# Designing a minibinder against UPF0102 protein IMCC1989_627

The surface this binder covers spans a helix, a nearby β-strand and the adjoining loops of UPF0102 protein IMCC1989_627, from Gammaproteobacteria. It mixes hydrophobic side chains, charged groups and exposed backbone.

Target sequence: MKTKAIGTIAEEAAKDYLCKNQLNFIEKNYHCRQGEIDLIMKEGKLLVFIEVRYRKSKRYGTGIDSITKEKQRRIISAARHYLHKHKLTEAVSCRFDIIGVEPAQKKHKDDSTNKSFYFHWLKHAFY

Starting binder, 83 residues: MEFELEGYRVRYRIEPVFRLDRRGEFRRGPAFLVELRPLDDREGRPPHVAVYPTGGKRREAAERLARSGRLRELVRRFIREVQ

The two are predicted to dock like this:
Amino acid sequence: MKTKAIGTIAEEAAKDYLCKNQLNFIEKNYHCRQGEIDLIMKEGKLLVFIEVRYRKSKRYGTGIDSITKEKQRRIISAARHYLHKHKLTEAVSCRFDIIGVEPAQKKHKDDSTNKSFYFHWLKHAFY
Amino acid sequence: MEFELEGYRVRYRIEPVFRLDRRGEFRRGPAFLVELRPLDDREGRPPHVAVYPTGGKRREAAERLARSGRLRELVRRFIREVQ
Repeated sequence: MKTKAIGTIAEEAAKDYLCKNQLNFIEKNYHCRQGEIDLIMKEGKLLVFIEVRYRKSKRYGTGIDSITKEKQRRIISAARHYLHKHKLTEAVSCRFDIIGVEPAQKKHKDDSTNKSFYFHWLKHAFY
Repeated sequence: MEFELEGYRVRYRIEPVFRLDRRGEFRRGPAFLVELRPLDDREGRPPHVAVYPTGGKRREAAERLARSGRLRELVRRFIREVQ
């Protein structure tokens, strides 16, 4: 419950970041019985299915958080469902990305609207 | 990889992409990811982007297609679409 608002903020920040990096937004929070996808976007005509990972605190070292095989399978299943639902079987190419979102240091000034995140965009992250 | 064509700077990469087949399986194959920028673009506008699956399975075959002129044909068509 309490982390849902933070996850939503991180997801919106990730969407905005990806849009600035040549992706076009299609849909968020796609759910079906088999799984869910955080963001669905396009690079040209290429569909990009994106998992957003928010980290609330920094760990020691450079631990790389990949999603589990089970989570990958759920995303892939949801993507299959999305493609079938929209009659895109054989019609469109896609890829699967992960974007990590970490809170950045806040600016010290008042009126700073620089709510900042660090982004770690892993293109072609799994499958 | 870069070249110039018809007033544009063309950058492309060959990347793996997936397509869902009739059996419900994702098939992997290479695609050209193409970016176009006008040579005289001083405003720094986002490039035009297109993706062209090559139809084969191997990167080397896609590289051969790029050298054979297939990519330039696709880019000419792309340029007409953005004009």

The binder meets this surface mainly through its second and third strands, with some contact from the fourth. All structures and binding outcomes here come from computation, not measurement. Each variant is made from the best design so far, called the working design, and is compared with it.

## Phe26Arg

Binder Phe26, on the third strand, lies against target Ile76, Ala79, Arg80, Leu83, Cys94, Phe96 and Tyr127. This variant replaces it with arginine.

Predicted affinity falls sharply, and the binder has no reliable placement on the target. The site is largely hydrophobic, so exchanging an aromatic ring for a flexible, charged chain probably sacrifices packing while bringing a positive charge near target Arg80. Phe26 stays.

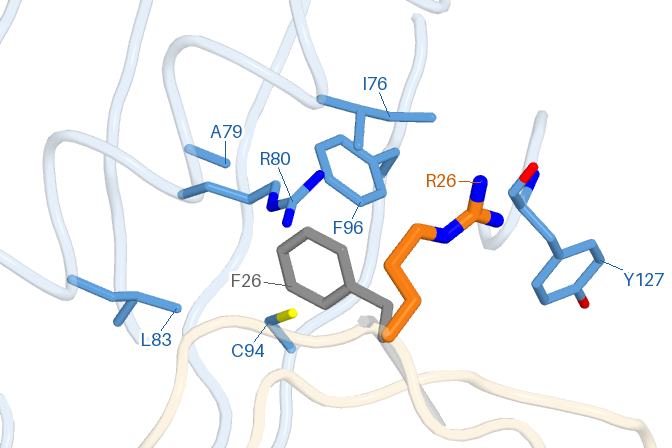
Phe26Arg among target Ile76, Arg80, Leu83 and Phe96, with the old side chain gray, the new one orange and target residues blue. In every panel, a dashed line is a polar contact in that particular model; the text goes by what most predictions agree on, which may be fewer bonds.

## Phe18Tyr

On the second strand, binder Phe18 forms a backbone hydrogen bond with target Cys94 and rests against Phe96 and Tyr127. Tyrosine adds a hydroxyl to its ring.

The variant scores above the starting binder and becomes the working design. Tyr18 keeps the Cys94 bond and the Tyr127 contact, though it no longer packs against Phe96. A hydroxyl may suit a partly exposed ring, but the contacts alone do not explain the gain.

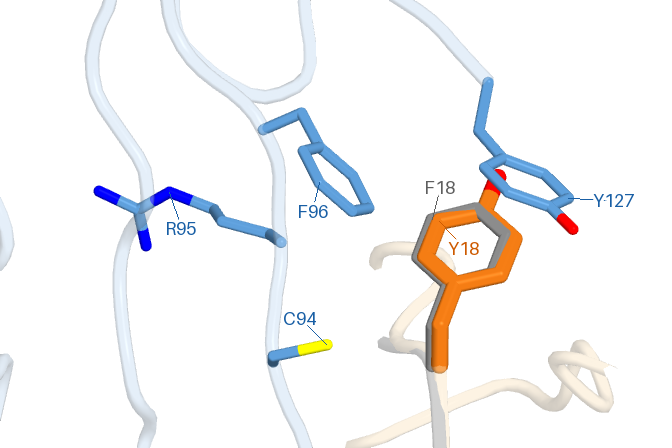
Phe18Tyr beside target Cys94, Arg95, Phe96 and Tyr127.

## Pro16Tyr, Phe26Glu and Val49Ser

Binder Pro16, on the second strand, hydrogen-bonds through its backbone to target His124. Phe26 occupies the hydrophobic site, and Val49, on the fourth strand, touches target Gln22 and Glu43. They become tyrosine, glutamate and serine, respectively.

This combination scores far below the working design and is discarded. No dependable binding mode emerges. Burying a carboxylate at position 26 is a plausible cause, although the other edits may contribute.

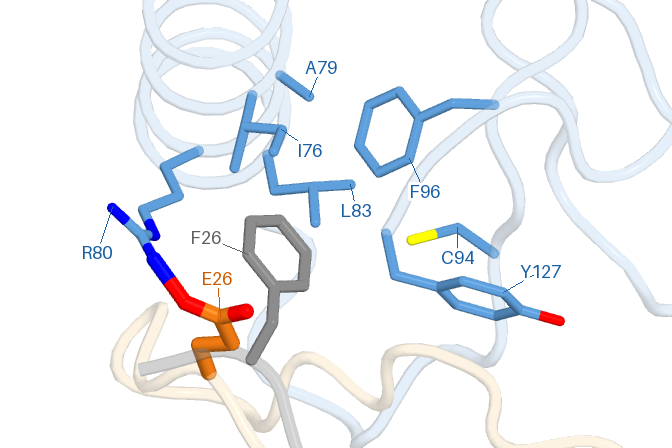
Phe26Glu with target Ile76, Arg80, Leu83 and Phe96.

## Glu15Tyr, Tyr18Asp and Val51Leu

Here tyrosine replaces binder Glu15, which lies against target His124 from the second strand. Aspartate replaces Tyr18, the partner of target Cys94 and Tyr127, and leucine replaces Val51, which touches target Leu46 from the fourth strand.

The result is a steep fall in predicted affinity, with the binder's position left uncertain. Aspartate cannot reproduce the ring packing at position 18 and may be less suited to a strand, but its effect is not isolated. None of these edits is kept.

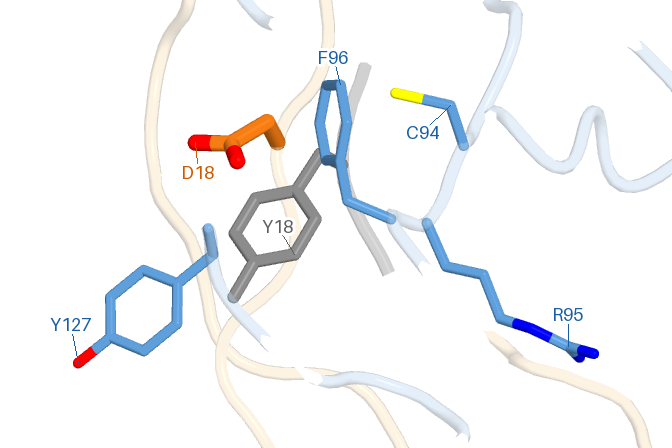
Tyr18Asp near target Cys94, Phe96 and Tyr127.

## Arg13Gln, Phe26Ala and Pro53Lys

Binder Arg13, on the second strand, sits near the like charge of target Lys123, while Pro53, on the fourth, only grazes target Ser93. They become glutamine and lysine, and Phe26 in the hydrophobic site becomes alanine.

The variant scores well below the working design and is dropped. It yields no trustworthy complex. Alanine would leave most of the ring's space empty, which could outweigh any relief of repulsion at position 13.

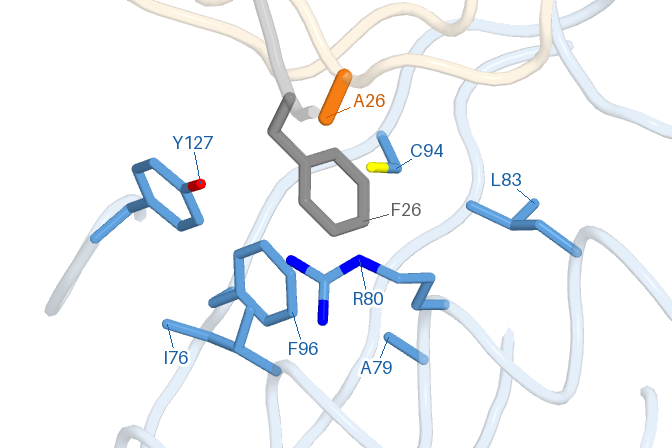
Phe26Ala, overlaid on the earlier pose, with target Ile76, Leu83, Phe96 and Tyr127.

## Val17Ser, Arg19His and Phe26Tyr

Along the binder's second strand, Val17 contacts target Leu46 and Ser93, and Arg19 lies against target Glu90. This variant substitutes serine and histidine there, and adds a hydroxyl to Phe26 in the hydrophobic site.

Predicted affinity drops heavily, no clear pose is found, and the working design stands. Serine offers Leu46 less nonpolar surface, histidine has less reach than arginine, and the new hydroxyl may lack a partner. Any of these could be responsible, so tyrosine at position 26 cannot be judged alone.

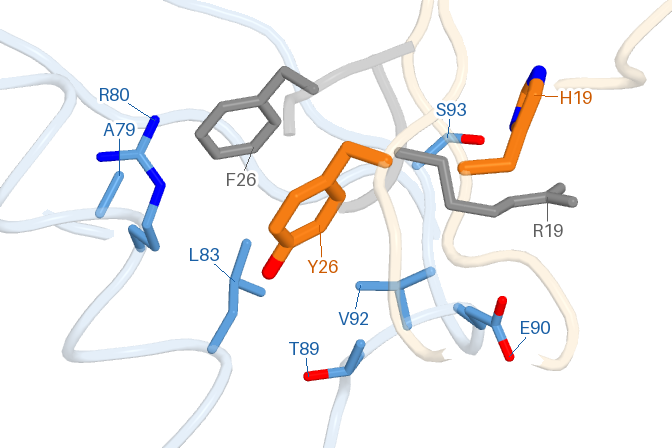
Phe26Tyr and Arg19His, overlaid on the earlier pose, with target Arg80, Leu83, Glu90 and Ser93.

## Arg19Leu, Phe26Val and Leu33Arg

Leucine replaces binder Arg19 beside target Glu90, and valine replaces Phe26 in the hydrophobic site. Arginine replaces Leu33, a third-strand residue that just brushes target Glu43, Arg95 and His124.

Together they score far below the working design and are set aside. The modelled placement is unreliable. Valine is hydrophobic but probably too short to stand in for the ring, and the two changes in charge may add to the loss.

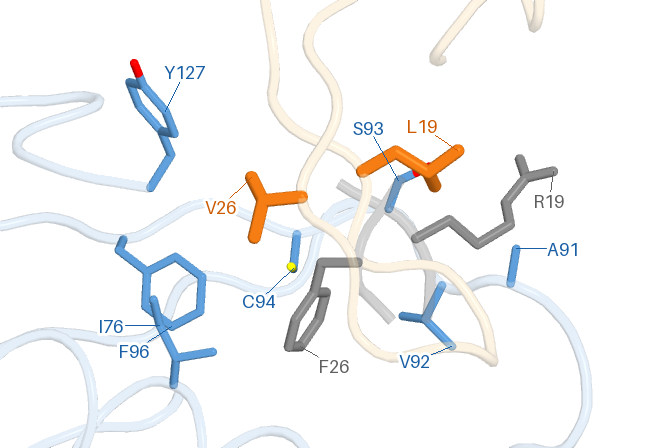
Phe26Val and Arg19Leu with target Ile76, Val92, Ser93 and Phe96.

## Val49His

Binder Val49 touches target Gln22 and Glu43 from the fourth strand. Histidine puts a larger, more polar side chain in its place.

Predicted affinity rises, and His49 joins Tyr18 in the working design. The histidine settles against target Gly44, while binder Pro47 leaves target Gln22. Binder Arg13 moves away from target Lys123 and forms a salt bridge with Glu43. Binder Glu15 gains a hydrogen bond to target His124, and Pro16 now packs there too. The benefit may come from this wider rearrangement as much as from the histidine's own contact.

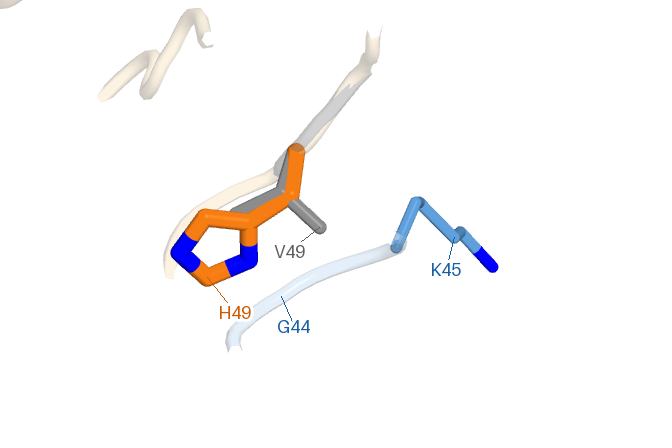
Val49His beside target Gly44 and Lys45, with the old binder overlaid on the new pose.

## Glu35Ser

Binder Glu35 lies on the third strand and has no consistent contact with the target. Serine shortens it and removes its charge.

The variant scores far below the working design, with no convincing bound arrangement. Interface contacts do not account for this. Glu35 may support the binder's own sheet or charge balance, and it is retained.

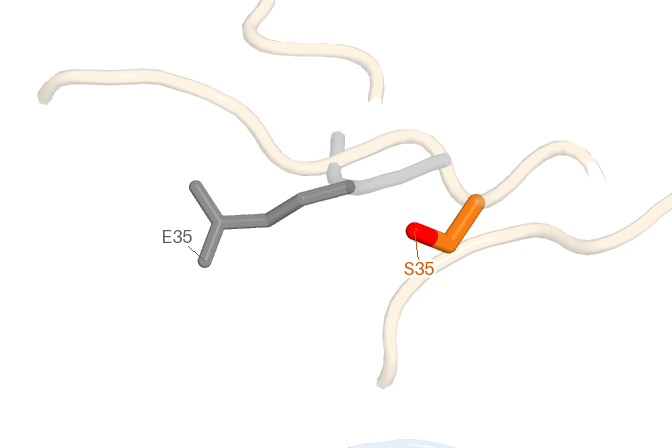
Glu35Ser, overlaid on the earlier pose, with no target residue close enough to draw.

## Glu15His, Arg22Asn and Phe26Val

Binder Glu15 hydrogen-bonds to target His124. Arg22, in a binder loop, holds target Glu90 through a salt bridge and a backbone hydrogen bond. They become histidine and asparagine, while valine replaces Phe26 in the hydrophobic site.

A large fall in predicted affinity follows, and the edits are discarded. The pose is again unresolved. Asparagine cannot form the salt bridge and valine probably underfills the site, but their costs cannot be separated from that of Glu15His.

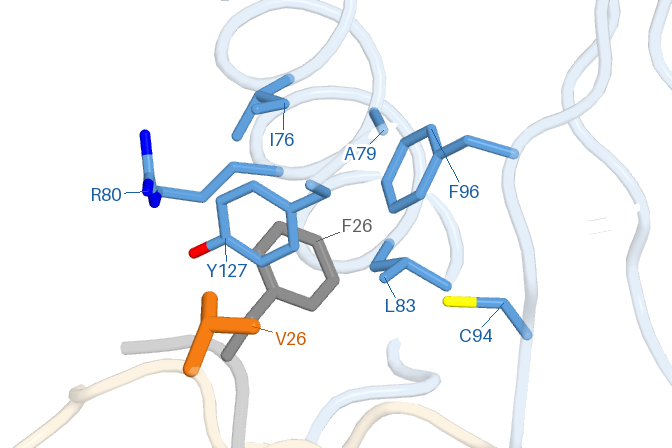
Phe26Val, overlaid on the earlier pose, with target Ile76, Ala79, Leu83 and Phe96.

## Pro30Tyr

Binder Pro30, on the third strand, makes no lasting contact with the target. It is changed to tyrosine.

Predicted affinity is essentially unchanged, so Pro30 remains. The tyrosine finds no steady partner either, which probably explains why the added ring brings nothing.

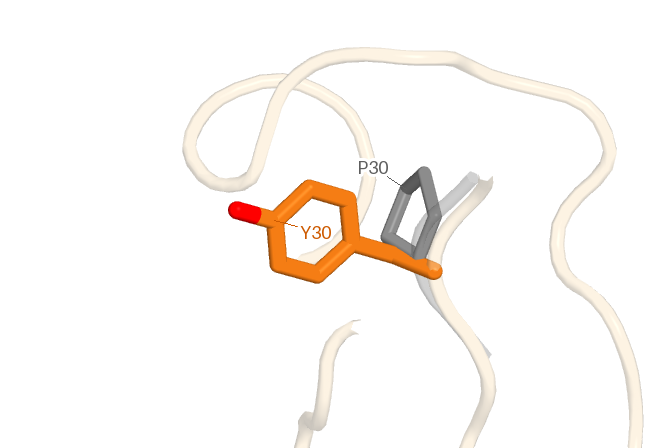
Pro30Tyr, with no target residue near enough to be shown.

## Arg13Ile

Binder Arg13 now forms a salt bridge with target Glu43, although it also lies near the positive charge of target Arg95. Isoleucine makes the position nonpolar.

This variant scores far below the working design, and arginine stays. Ile13 has no stable target contact, and binder Arg22 loses its backbone hydrogen bond to target Glu90. The attraction to Glu43 appears to matter more than any repulsion from Arg95.

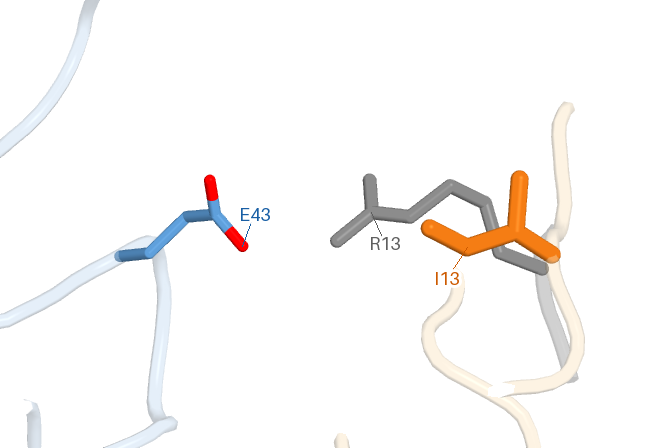
Arg13Ile near target Glu43.

## Gly24Arg

On the third strand, binder Gly24 hydrogen-bonds through its backbone to target Arg80. Arginine adds a long side chain here.

The variant scores about level with the working design, which keeps its glycine. Arg24 preserves the backbone bond and lies against target Arg80 and His84, but binder Leu20 loses contact with His84. The packing gained and lost may roughly cancel.

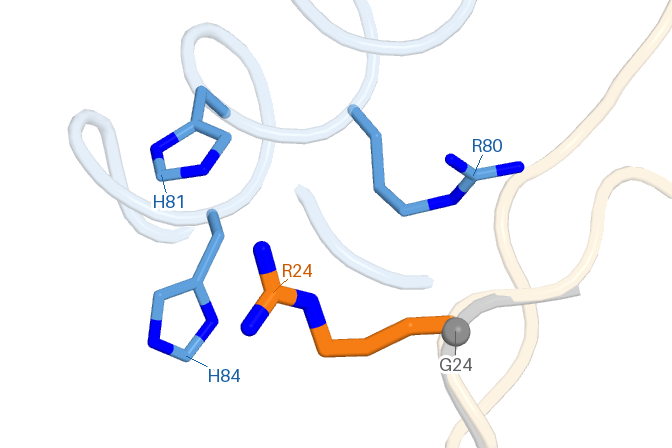
Gly24Arg beside target Arg80, His81 and His84.

## Pro16Gln, Gly56Glu and Lys57Glu

Binder Pro16 packs against target His124 and bonds to it through the backbone. Gly56 and Lys57 sit in a binder loop without steady target contacts. Glutamine replaces the proline, and both loop residues become glutamate.

Predicted affinity rises, and all three edits enter the working design. Yet Gln16 only skims His124, neither glutamate engages the target, and binder Tyr18 loses a hydrogen bond it had been making to the backbone of target Tyr127. The contacts do not explain the gain. A more regular strand without proline, or added negative charge against a target rich in basic residues, might help, but no single edit can be credited.

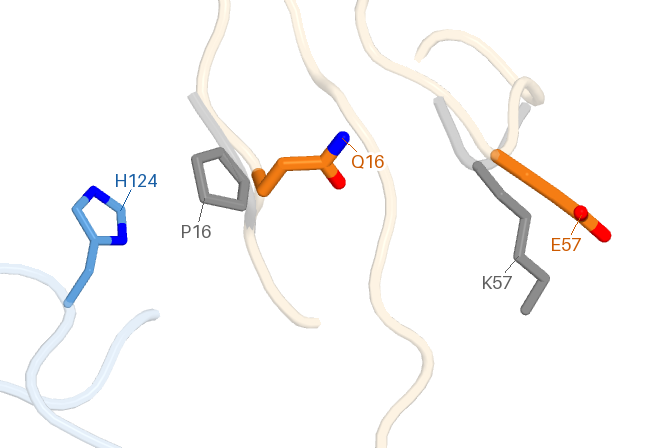
Pro16Gln and Lys57Glu, with target His124.

## Leu20Tyr

From the second strand, binder Leu20 packs against target Arg80, Leu83 and His84, and its backbone pairs with that of Glu90. Tyrosine is bulkier and more rigid.

The variant scores far below the working design, so leucine is kept. Tyr20 still touches Leu83 and His84 and adds a hydrogen bond to His84, but it leaves Arg80, and its backbone partner switches to target Val92. Binder Arg19 trades target Glu90 for Ala91, Val17 loses target Ser93, and Phe26 loses target Phe96, while binder Arg28 reaches target Tyr127. The ring seems to push the strand out of its favored alignment, at a cost the new contacts do not repay.

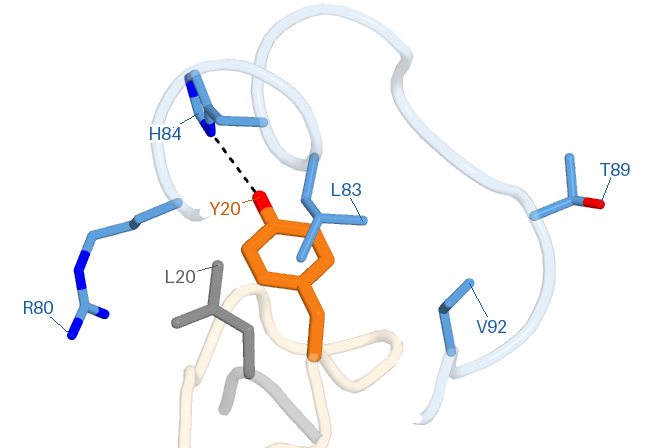
Leu20Tyr among target Arg80, Leu83, His84 and Val92.

## Phe26Leu

Binder Phe26 still spans the site from target Ile76 and Leu83 to Phe96 and Tyr127. Leucine keeps the position hydrophobic but removes the ring.

Predicted affinity falls a long way, and Phe26 is retained. Leu26 reaches only target Arg80 and Phe96. Binder Leu20 picks up target Thr89 and Arg28 picks up target Tyr127, apparently without compensating. Because this edit comes alone, it suggests that the site needs the size and shape of the ring as well as its hydrophobicity.

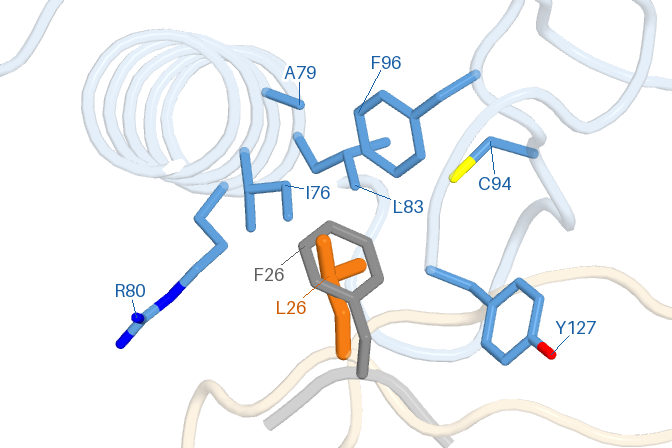
Phe26Leu with target Ile76, Arg80, Leu83, Phe96 and Tyr127.

## The final design

The best design overall carries Phe18Tyr, Val49His, Pro16Gln, Gly56Glu and Lys57Glu. It scores far above the starting binder, and its interface is predicted with confidence.

Final sequence: MEFELEGYRVRYRIEQVYRLDRRGEFRRGPAFLVELRPLDDREGRPPHHAVYPTGEERREAAERLARSGRLRELVRRFIREVQ

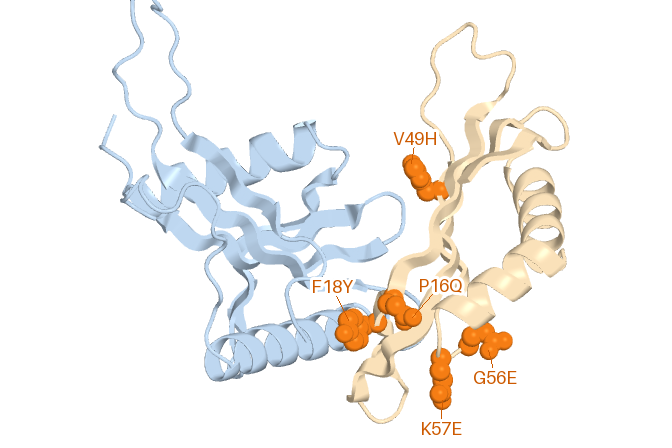
The final complex, with the target pale blue, the binder pale orange and side chains that differ from the start shown as orange spheres.

## What this target wants from a binder

The predictions favor phenylalanine at binder position 26, filling the site formed by target Ile76, Ala79, Arg80, Leu83, Cys94, Phe96 and Tyr127. Beside it, they favor leucine at 20 against the target helix and tyrosine at 18, which touches target Phe96 and Tyr127 in the final model. The backbones of binder residues 18 and 20 pair with target Cys94 and Glu90.

Around this core, the models prefer arginine at binder position 13, opposite target Glu43, and histidine at 49, against target Gly44. Binder Glu15 bonds to target His124, Arg19 and Arg22 engage target Glu90, and Val17 and Val51 cover target Leu46, though none of these residues is tested alone. Gln16, Glu56 and Glu57 are favored only as a group.

The predictions argue against a smaller or charged residue at binder position 26, a bulky ring at 20 and loss of the positive charge at 13. They also favor keeping Glu35, even though it makes no steady contact with the target. Larger side chains at 24 and 30 are tolerated but bring no predicted benefit.